The binder, an antibody Fv, covered a surface of the 14 kDa phosphohistidine phosphatase made up of an acidic helix, the loop leading into it, a neighbouring strand, a tyrosine-rich loop and the C-terminal tail. Every structure and binding outcome described here came from prediction, and none from measurement.

Target sequence: MAVADLALIPDVDIDSDGVFKYVLIRVHSAPRSGAPAAESKEIVRGYKWAEYHADIYDKVSGDMQKQGCDCECLGGGRISHQSQDKKIHVYGYSMAYGPAQHAISTEKIKAKYPDYEVTWANDGY

Starting design: VH: QVQLVQSGAEVKKPGSSVKVSCKASGGFSRYTIVNWVRQAPGQGLEWMGGIFPAFDHTNYAQKFQGRVTITADKSTSTAYMELSSLRSEDTAVYYCARQEEPGYHNPEREVVWGQGTTVTVSS VL: QSVLTQPPSASGTPGQRVTISCSGSSSNIGSMPVNWYQQLPGTAPKLLIYDNNKRPSGVPDRFSGSKSGTSASLAISGLQSEDEADYYCAALDYSINDWVFGGGIKLTVL

Co-folded model of the target and the binder:
């Protein structure tokens, strides 16, 4: 019986350098045996290979479904990751999914990169 | 050149529903987004919601949540907007608007509008 | 009752520069990109400006957009008779996740 353990899913997986699209995703675990409400958490995913926000969500939600999780896209934007300067900026929006709550994304990124300056804005594309 | 052709004008009674269609002559791409905007007589524009057909993702304006259903048929490249529990203030011209989510290789921002569909709600 | 506030009308003469204003809040114009739409009489709207100040292909460079704080502006230089239209500002409001519009401003070219 497949049971999703959300702790095994990284909160943040983003490429190390450049400007790329990202999405904020809510991942829901499945109930074990018809038990009470499933757990959920938000995850940040951003990749240079993705030309469109939907490509990221399609890939990640497919991977999560294989692990027994359901997903919903909470919006998107872009990430500027400058590893040499230890700076990450989260901004913009997805035309299809809307803007992510960048404050949530930023707090998760700060936890993975505690020595970075991590900032956000809604403006830009 | 892509064109959007909407279904014809409708006269409806209060409490009924209306379903307006919007066909894209050039078809939908994987990244096509269709939005619905209405305009009551003598009034401004009002966003109702939109759909990303390839991923069956919809967004609804808070005002219309629960009354509006937006769908698409990818095989006919047609989007639909259905508004239920009609009342006189729903009398308006309903527009569909198509755009492409921009990518790195297609950064152009283009929006194409349908001709509008007049819906009149009267007893 | 539009979420964004625009004056109801403006006017100018051919060749003049006119500026059309749009006022919002921190949850929309203050934090989100602004679009402008032109609606000629009896027609569907047309995207005129996106992302505050960018023009789609086919829009003349005499149209320009800007924003400051919670206000946005559309400037039309070299005003022409065909610019007589209604103009709407729009932005996403992240507090309600809705696109919101101004009430529209009727521009008359005298």
């Amino acid at each position: 019986m497949a049971v999703a353990d959300l702790a095994l899913i990284p909160d943040v997986d983003i490429d190390s350098d450049g400007v790329f699209k990202y999405v904020l995703i809510r991942v829901h675990s499945a109930p074990r045996s018809g038990a009470p409400a499933a757990e959920s958490k938000e995850i940040v995913r951003g990749y240079k290979w993705a030309e469109y926000h939907a490509d990221i969500y399609d890939k990640v939600s497919g991977d999560m479904q294989k692990q027994g999780c359901d997903c919903e896209c909470l919006g998107g934007g872009r990430i500027s990751h400058q590893s040499q300067d230890k700076k990450i900026h989260v901004y913009g929006y997805s035309m299809a999914y809307g803007p992510a709550q960048h404050a949530i994304s930023t707090e998760k990124i700060k936890a993975k990169y505690p020595d970075y300056e991590v900032t956000w804005a809604n403006d830009g594309y | 050149q892509v064109q959007l052709v909407q279904s014809g004008a409708e006269v409806k009674k209060p409490g009924s529903s209306v379903k307006v269609s919007c066909k894209a002559s050039g078809g939908f791409s994987r990244y096509t987004i269709v939005n619905w905007v209405r305009q009551a007589p003598g009034q401004g524009l009002e966003w109702m919601g939109g759909i990303f057909p390839a991923f069956d993702h919809t967004n609804y304006a808070q005002k219309f949540q629960g009354r509006v259903t937006i769908t698409a048929d990818k095989s006919t490249s047609t989007a639909y907007m259905e508004l239920s529990s009609l009342r006189s203030e729903d009398t308006a011209v309903y527009y569909c608007a198509r755009q492409e989510e921009p990518g790195y290789h297609n950064p152009e921002r283009e929006v194409v509008w349908g001709q509008g569909t007049t819906v009149t709600v009267s007893s | 009752q539009s979420v964004l506030t625009q004056p109801p009308s403006a006017s100018g003469t051919p060749g003049q520069r006119v500026t059309i204003s749009c006022s919002g809040s921190s949850s929309n114009i203050g934090s989100m990109p602004v679009n402008w739409y032109q609606q000629l009489p009896g027609t569907a709207p047309k995207l005129l400006i996106y992302d505050n100040n960018k023009r789609p292909s086919g829009v003349p460079d005499r149209f320009s957009g800007s924003k400051s704080g919670t206000s946005a502006s559309l400037a039309i230089s070299g005003l022409q008779s065909e610019d007589e239209a209604d103009y709407y500002c729009a932005a996403l409001d992240y507090s309600i996740n809705d696109w919101v519009f101004g009430g529209g401003i009727k521009l008359t070219v005298l």

Binder residues carry the prefix H: (heavy chain) or L: (light chain) and are numbered sequentially along each chain; unprefixed residues belong to the target. Each variant was made from, and compared with, the current lead, initially the starting design.

## Variant 1

H:E101G left the Fv a far weaker predicted binder. In CDR-H3, H:Glu101 had rested against Tyr52 and hydrogen-bonded to both the backbone and side chain of His53. With glycine, the Fv could not be placed reliably on the target, suggesting that the glutamate anchored the loop.

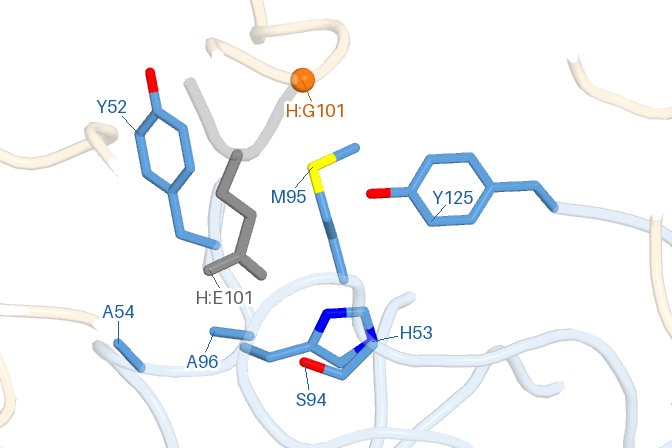
H:E101G overlaid on the earlier pose, with the old side chain in gray, the new residue in orange and target Tyr52, His53, Ala54, Ser94, Met95, Ala96 and Tyr125 in blue. The close-ups each come from a single predicted structure, whose polar contacts are dashed; a bond that most other predictions lack is treated as absent in the text.

## Variant 2

In the model, H:E100R rendered the binder about as sticky toward the target as before, and it was not kept. Glutamate and arginine both merely grazed Met95, which probably explained why this CDR-H3 position tolerated a charge reversal.

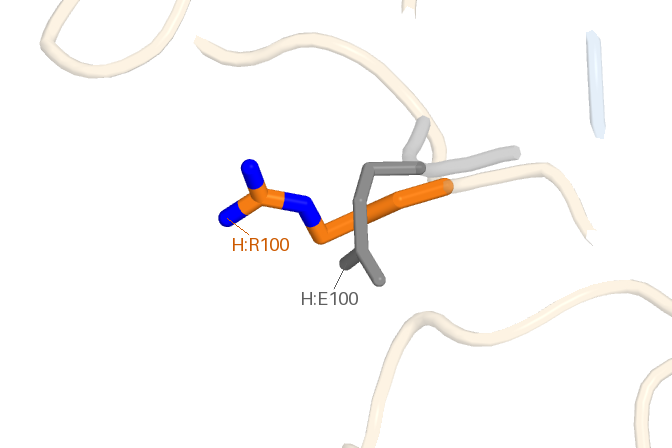
H:E100R, with no target residue near enough to be drawn.

## Variant 3

H:R30K appeared to leave predicted affinity higher, and this variant became the current lead. The CDR-H1 lysine kept the arginine's salt bridges to Asp55 and Asp58 on the helix and also packed against Asp58. Elsewhere, H:Glu101 gained a hydrogen bond to the Ala54 backbone, while the light chain lost polar contacts with Tyr93 and Asp123. The smaller cationic group may have let the heavy chain settle better against the helix.

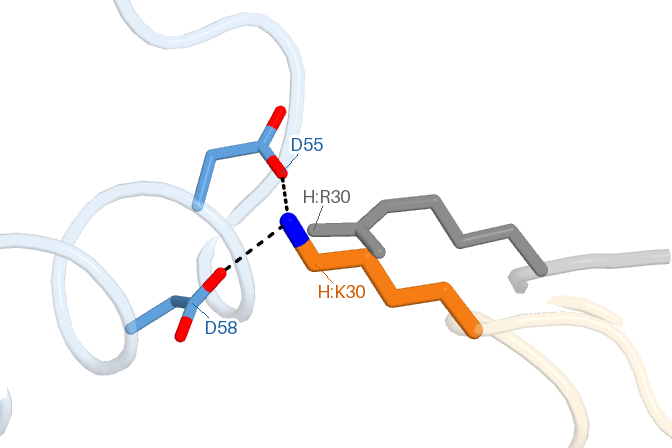
H:R30K with target Asp55 and Asp58.

## Variant 4

H:F55L was expected to lower affinity sharply. In CDR-H2, H:Phe55 had lain against Ala54, Tyr57 and Asp58, whereas leucine only brushed Tyr97. The bond from H:Glu101 to Ala54 also disappeared. Leucine seemingly gave up the ring's packing and supplied little in its place.

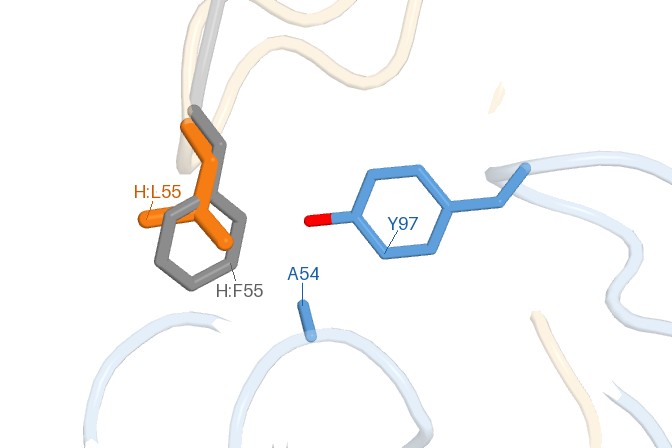
H:F55L with target Ala54 and Tyr97, the earlier binder overlaid on the new pose.

## Variant 5

The H:Y31R/H:Y104I variant was a worse predicted binder than the current lead. In CDR-H1, H:Tyr31 had contacted Tyr52, Ala54 and Asp55, hydrogen-bonding to the last. Arginine kept only Tyr52, despite the acidic helix nearby, and H:Lys30 lost its bridge to Asp55. In CDR-H3, H:Ile104 gave up a hydrogen bond to the Lys21 backbone but reached Phe20 and Arg78. The CDR-H1 losses seemed the likelier cause, although neither edit was tested alone.

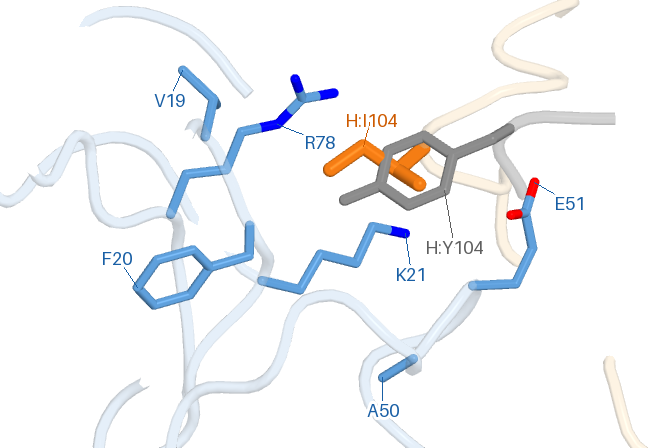
H:Y104I with target Val19, Phe20, Lys21, Ala50, Glu51 and Arg78.

## Variant 6

H:Y31E/H:N106Y left the Fv a much weaker binder in the prediction. H:Glu31 retained only the Tyr52 contact, and H:Lys30 lost its bridge to Asp58. In CDR-H3, H:Asn106 had skimmed Glu51 and Tyr52, while tyrosine found no stable partner. Repulsion between the new carboxylate and the acidic helix was plausible, but the two edits could not be separated.

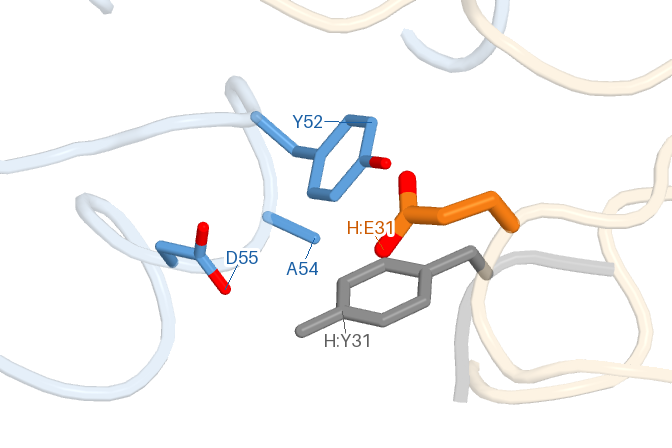
H:Y31E with target Tyr52, Ala54 and Asp55.

## Variant 7

As modelled, H:F55D rendered the binder stickier toward the target, and it joined H:R30K in the current lead. Aspartate gave up the ring's packing against Ala54 and Asp58, kept Tyr57, and both contacted and hydrogen-bonded to Tyr97. That bond, which a leucine side chain cannot make, may have outweighed the nearby like charge of Asp58.

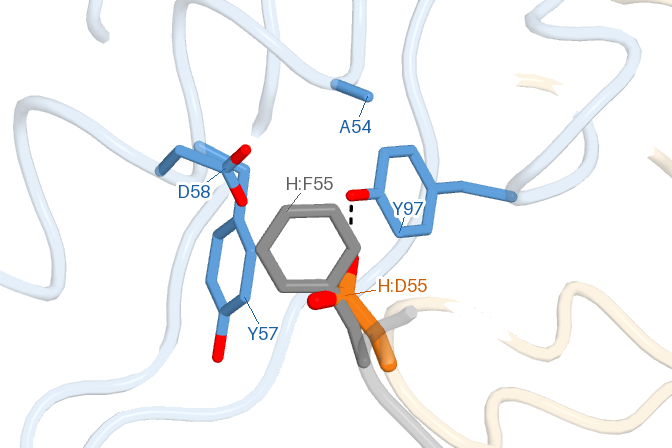
H:F55D with target Ala54, Tyr57, Asp58 and Tyr97.

## Variant 8

H:F52L/H:Y104F seemed to leave computed affinity higher, and both edits were carried forward. In CDR-H2, H:Leu52 kept Ala96 and Tyr97 but no longer reached Ala54. H:Tyr104 had engaged only Glu51 in the preceding lead, whereas phenylalanine also lay against Val19, Phe20, Lys21 and Arg78 and paired its backbone with that of Glu51. H:Glu101 gained a salt bridge to Lys21. Removing the hydroxyl may have let the ring settle into this patch, though neither edit could be credited alone.

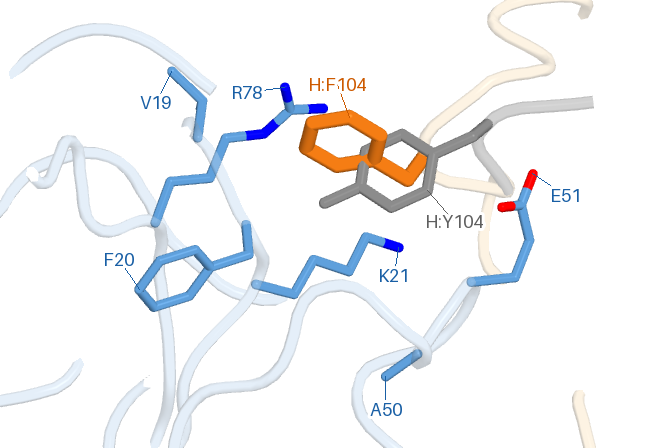
H:Y104F with target Val19, Phe20, Lys21, Ala50, Glu51 and Arg78.

## Variant 9

H:G103A was expected to reduce affinity greatly. H:Gly103 had made only glancing contact with Lys21, Glu51 and Tyr52, yet alanine left no dependable binding orientation. This stretch of CDR-H3 may have needed glycine's backbone freedom or lacked room for a methyl group.

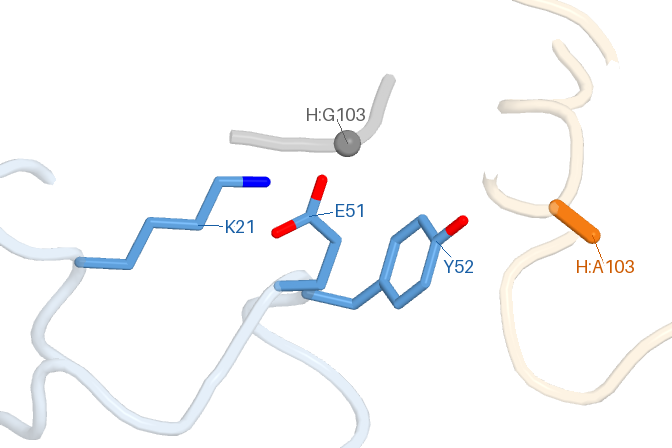
H:G103A overlaid on the earlier pose, with target Lys21, Glu51 and Tyr52.

## Variant 10

Against this target, H:N59I/L:L92Y was predicted to be a far worse binder than the current lead. In CDR-H2, isoleucine packed against Tyr97, where asparagine had only skirted Ala96, Tyr97 and Gly98. In CDR-L3, tyrosine kept the leucine's contact with Pro99 but lost Tyr93. L:Asn97 also left Pro99, and H:Glu101 lost its bond to Ala54. Either edit might have shifted the Fv on the tyrosine-rich loop.

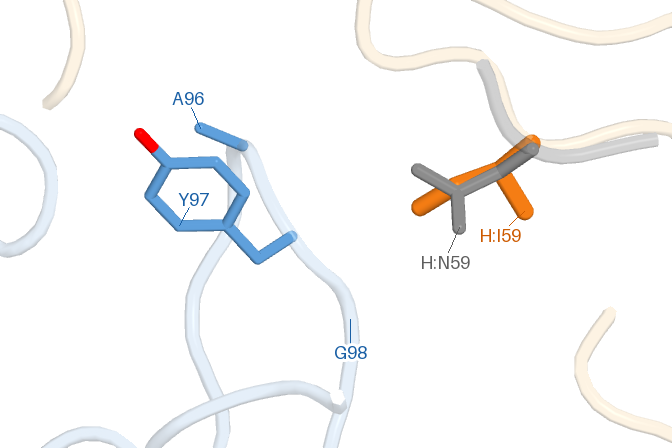
H:N59I with target Ala96, Tyr97 and Gly98.

## Variant 11

H:L52Y left the Fv a far weaker modelled binder. Tyrosine added Ala54 to the leucine's contacts, but H:Gln99 came off Met95, H:Lys30 stopped packing against Asp58, and H:Glu101 lost its bond to Ala54. Phenylalanine had fitted here in earlier leads, so the hydroxyl, or a ring in these altered surroundings, may have crowded the interface.

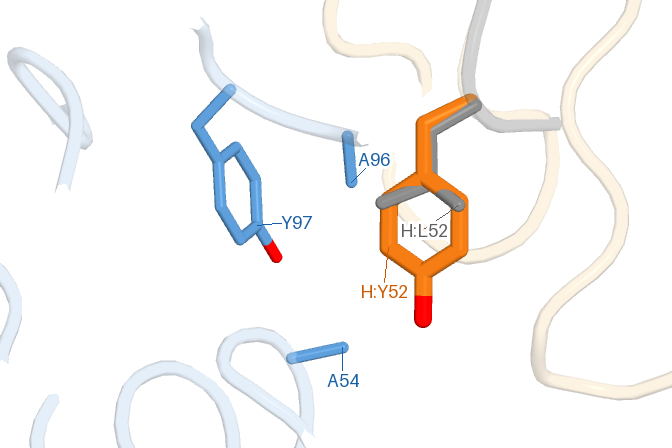
H:L52Y with target Ala54, Ala96 and Tyr97.

## Variant 12

In the prediction, H:G103A/H:E108K rendered the binder much less sticky. H:Gly103 had touched the target only lightly and H:Glu108 not consistently, yet no trustworthy complex emerged. Because H:G103A alone had done the same, this revealed little about the lysine.

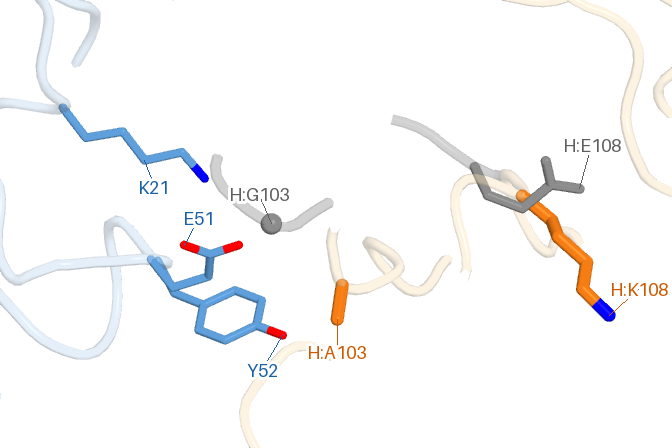
H:G103A/H:E108K overlaid on the earlier pose, with target Lys21, Glu51 and Tyr52.

## Variant 13

H:E108K alone appeared to leave predicted affinity far lower, with the binding orientation again uncertain. Target contacts did not explain this, since H:Glu108 had no lasting ones. Reversing its charge may have disturbed the conformation of CDR-H3.

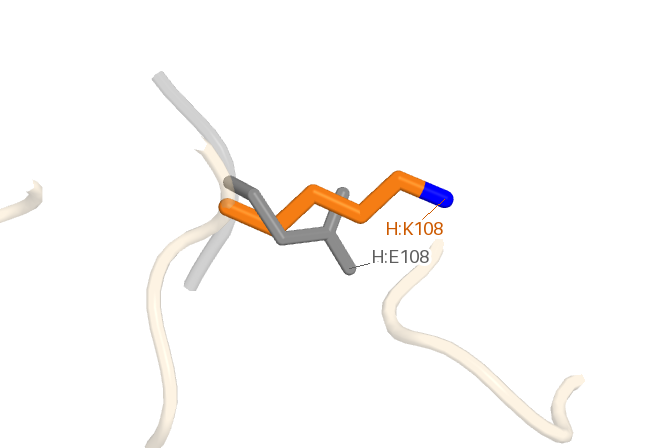
H:E108K overlaid on the earlier pose, with no target residue near enough to be drawn.

## Variant 14

H:E108K/H:R109I was expected to lower affinity substantially, and it gave no well-defined complex. H:Arg109 had only brushed Met95 and Tyr125. Removing its positive charge did not compensate for the adjacent lysine, and its own contribution remained unresolved.

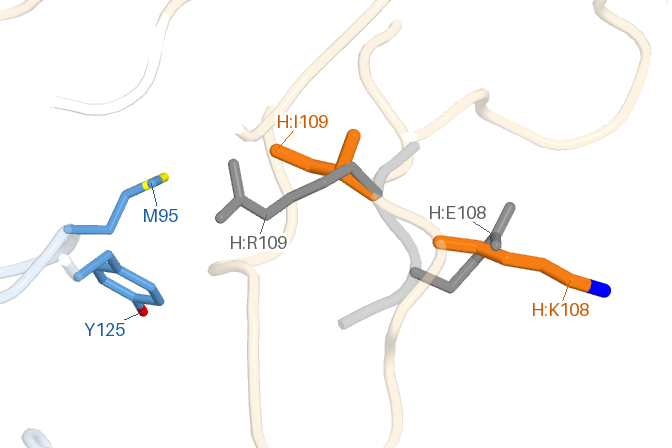
H:E108K/H:R109I overlaid on the earlier pose, with target Met95 and Tyr125.

## Variant 15

The H:N59W/H:F104N variant was about as good a predicted binder as the current lead and was not adopted. H:Asn104 kept the backbone bonds to Glu51 and traded most of the ring's packing for hydrogen bonds to Arg78 and the Ala50 backbone. H:Trp59 replaced faint contacts with packing against Gly98 and Pro99, while H:Gln99 left Met95. Both edits may have been neutral, or their effects may have cancelled.

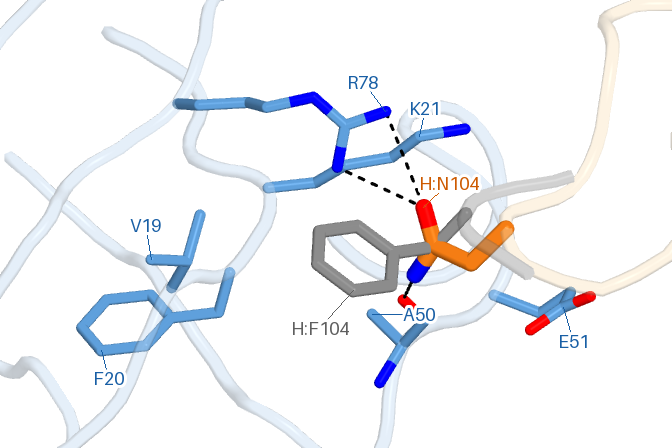
H:F104N with target Val19, Phe20, Lys21, Ala50, Glu51 and Arg78.

## Final design and target preferences

The best design was variant 8, carrying H:R30K/H:F52L/H:F55D/H:Y104F. It was predicted to bind far better than the starting design, through a confidently modelled interface.

Final sequence: VH: QVQLVQSGAEVKKPGSSVKVSCKASGGFSKYTIVNWVRQAPGQGLEWMGGILPADDHTNYAQKFQGRVTITADKSTSTAYMELSSLRSEDTAVYYCARQEEPGFHNPEREVVWGQGTTVTVSS VL: QSVLTQPPSASGTPGQRVTISCSGSSSNIGSMPVNWYQQLPGTAPKLLIYDNNKRPSGVPDRFSGSKSGTSASLAISGLQSEDEADYYCAALDYSINDWVFGGGIKLTVL

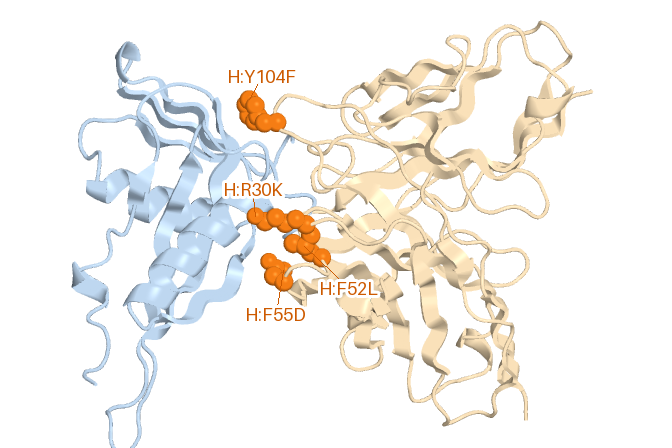
The final complex, with the target in pale blue, the binder in pale orange and side chains that differ from the start as orange spheres.

The predictions favored an interface centred on CDR-H3, with glutamate at H:101 engaging Lys21, His53 and Ala54, glycine at H:103, and backbone bonds from H:104 and H:105 to Glu51. Phenylalanine suited H:104, although a hydrogen-bonding asparagine was tolerated alongside H:Trp59. The acidic helix was best met by lysine at H:30 and tyrosine at H:31. Around Tyr97, the models favored leucine at H:52 and a hydrogen-bond acceptor, aspartate, at H:55, while L:Leu92 covered Tyr93 and Pro99.

They disfavored removing the H:Glu101 side chain, enlarging H:Gly103, and placing tyrosine at H:52, leucine at H:55 or lysine at H:108. Charged residues at H:31, isoleucine at H:59 and tyrosine at L:92 also fared poorly, though they were tested only in paired edits. Sparse contact with the target did not make a CDR-H3 position safe to change.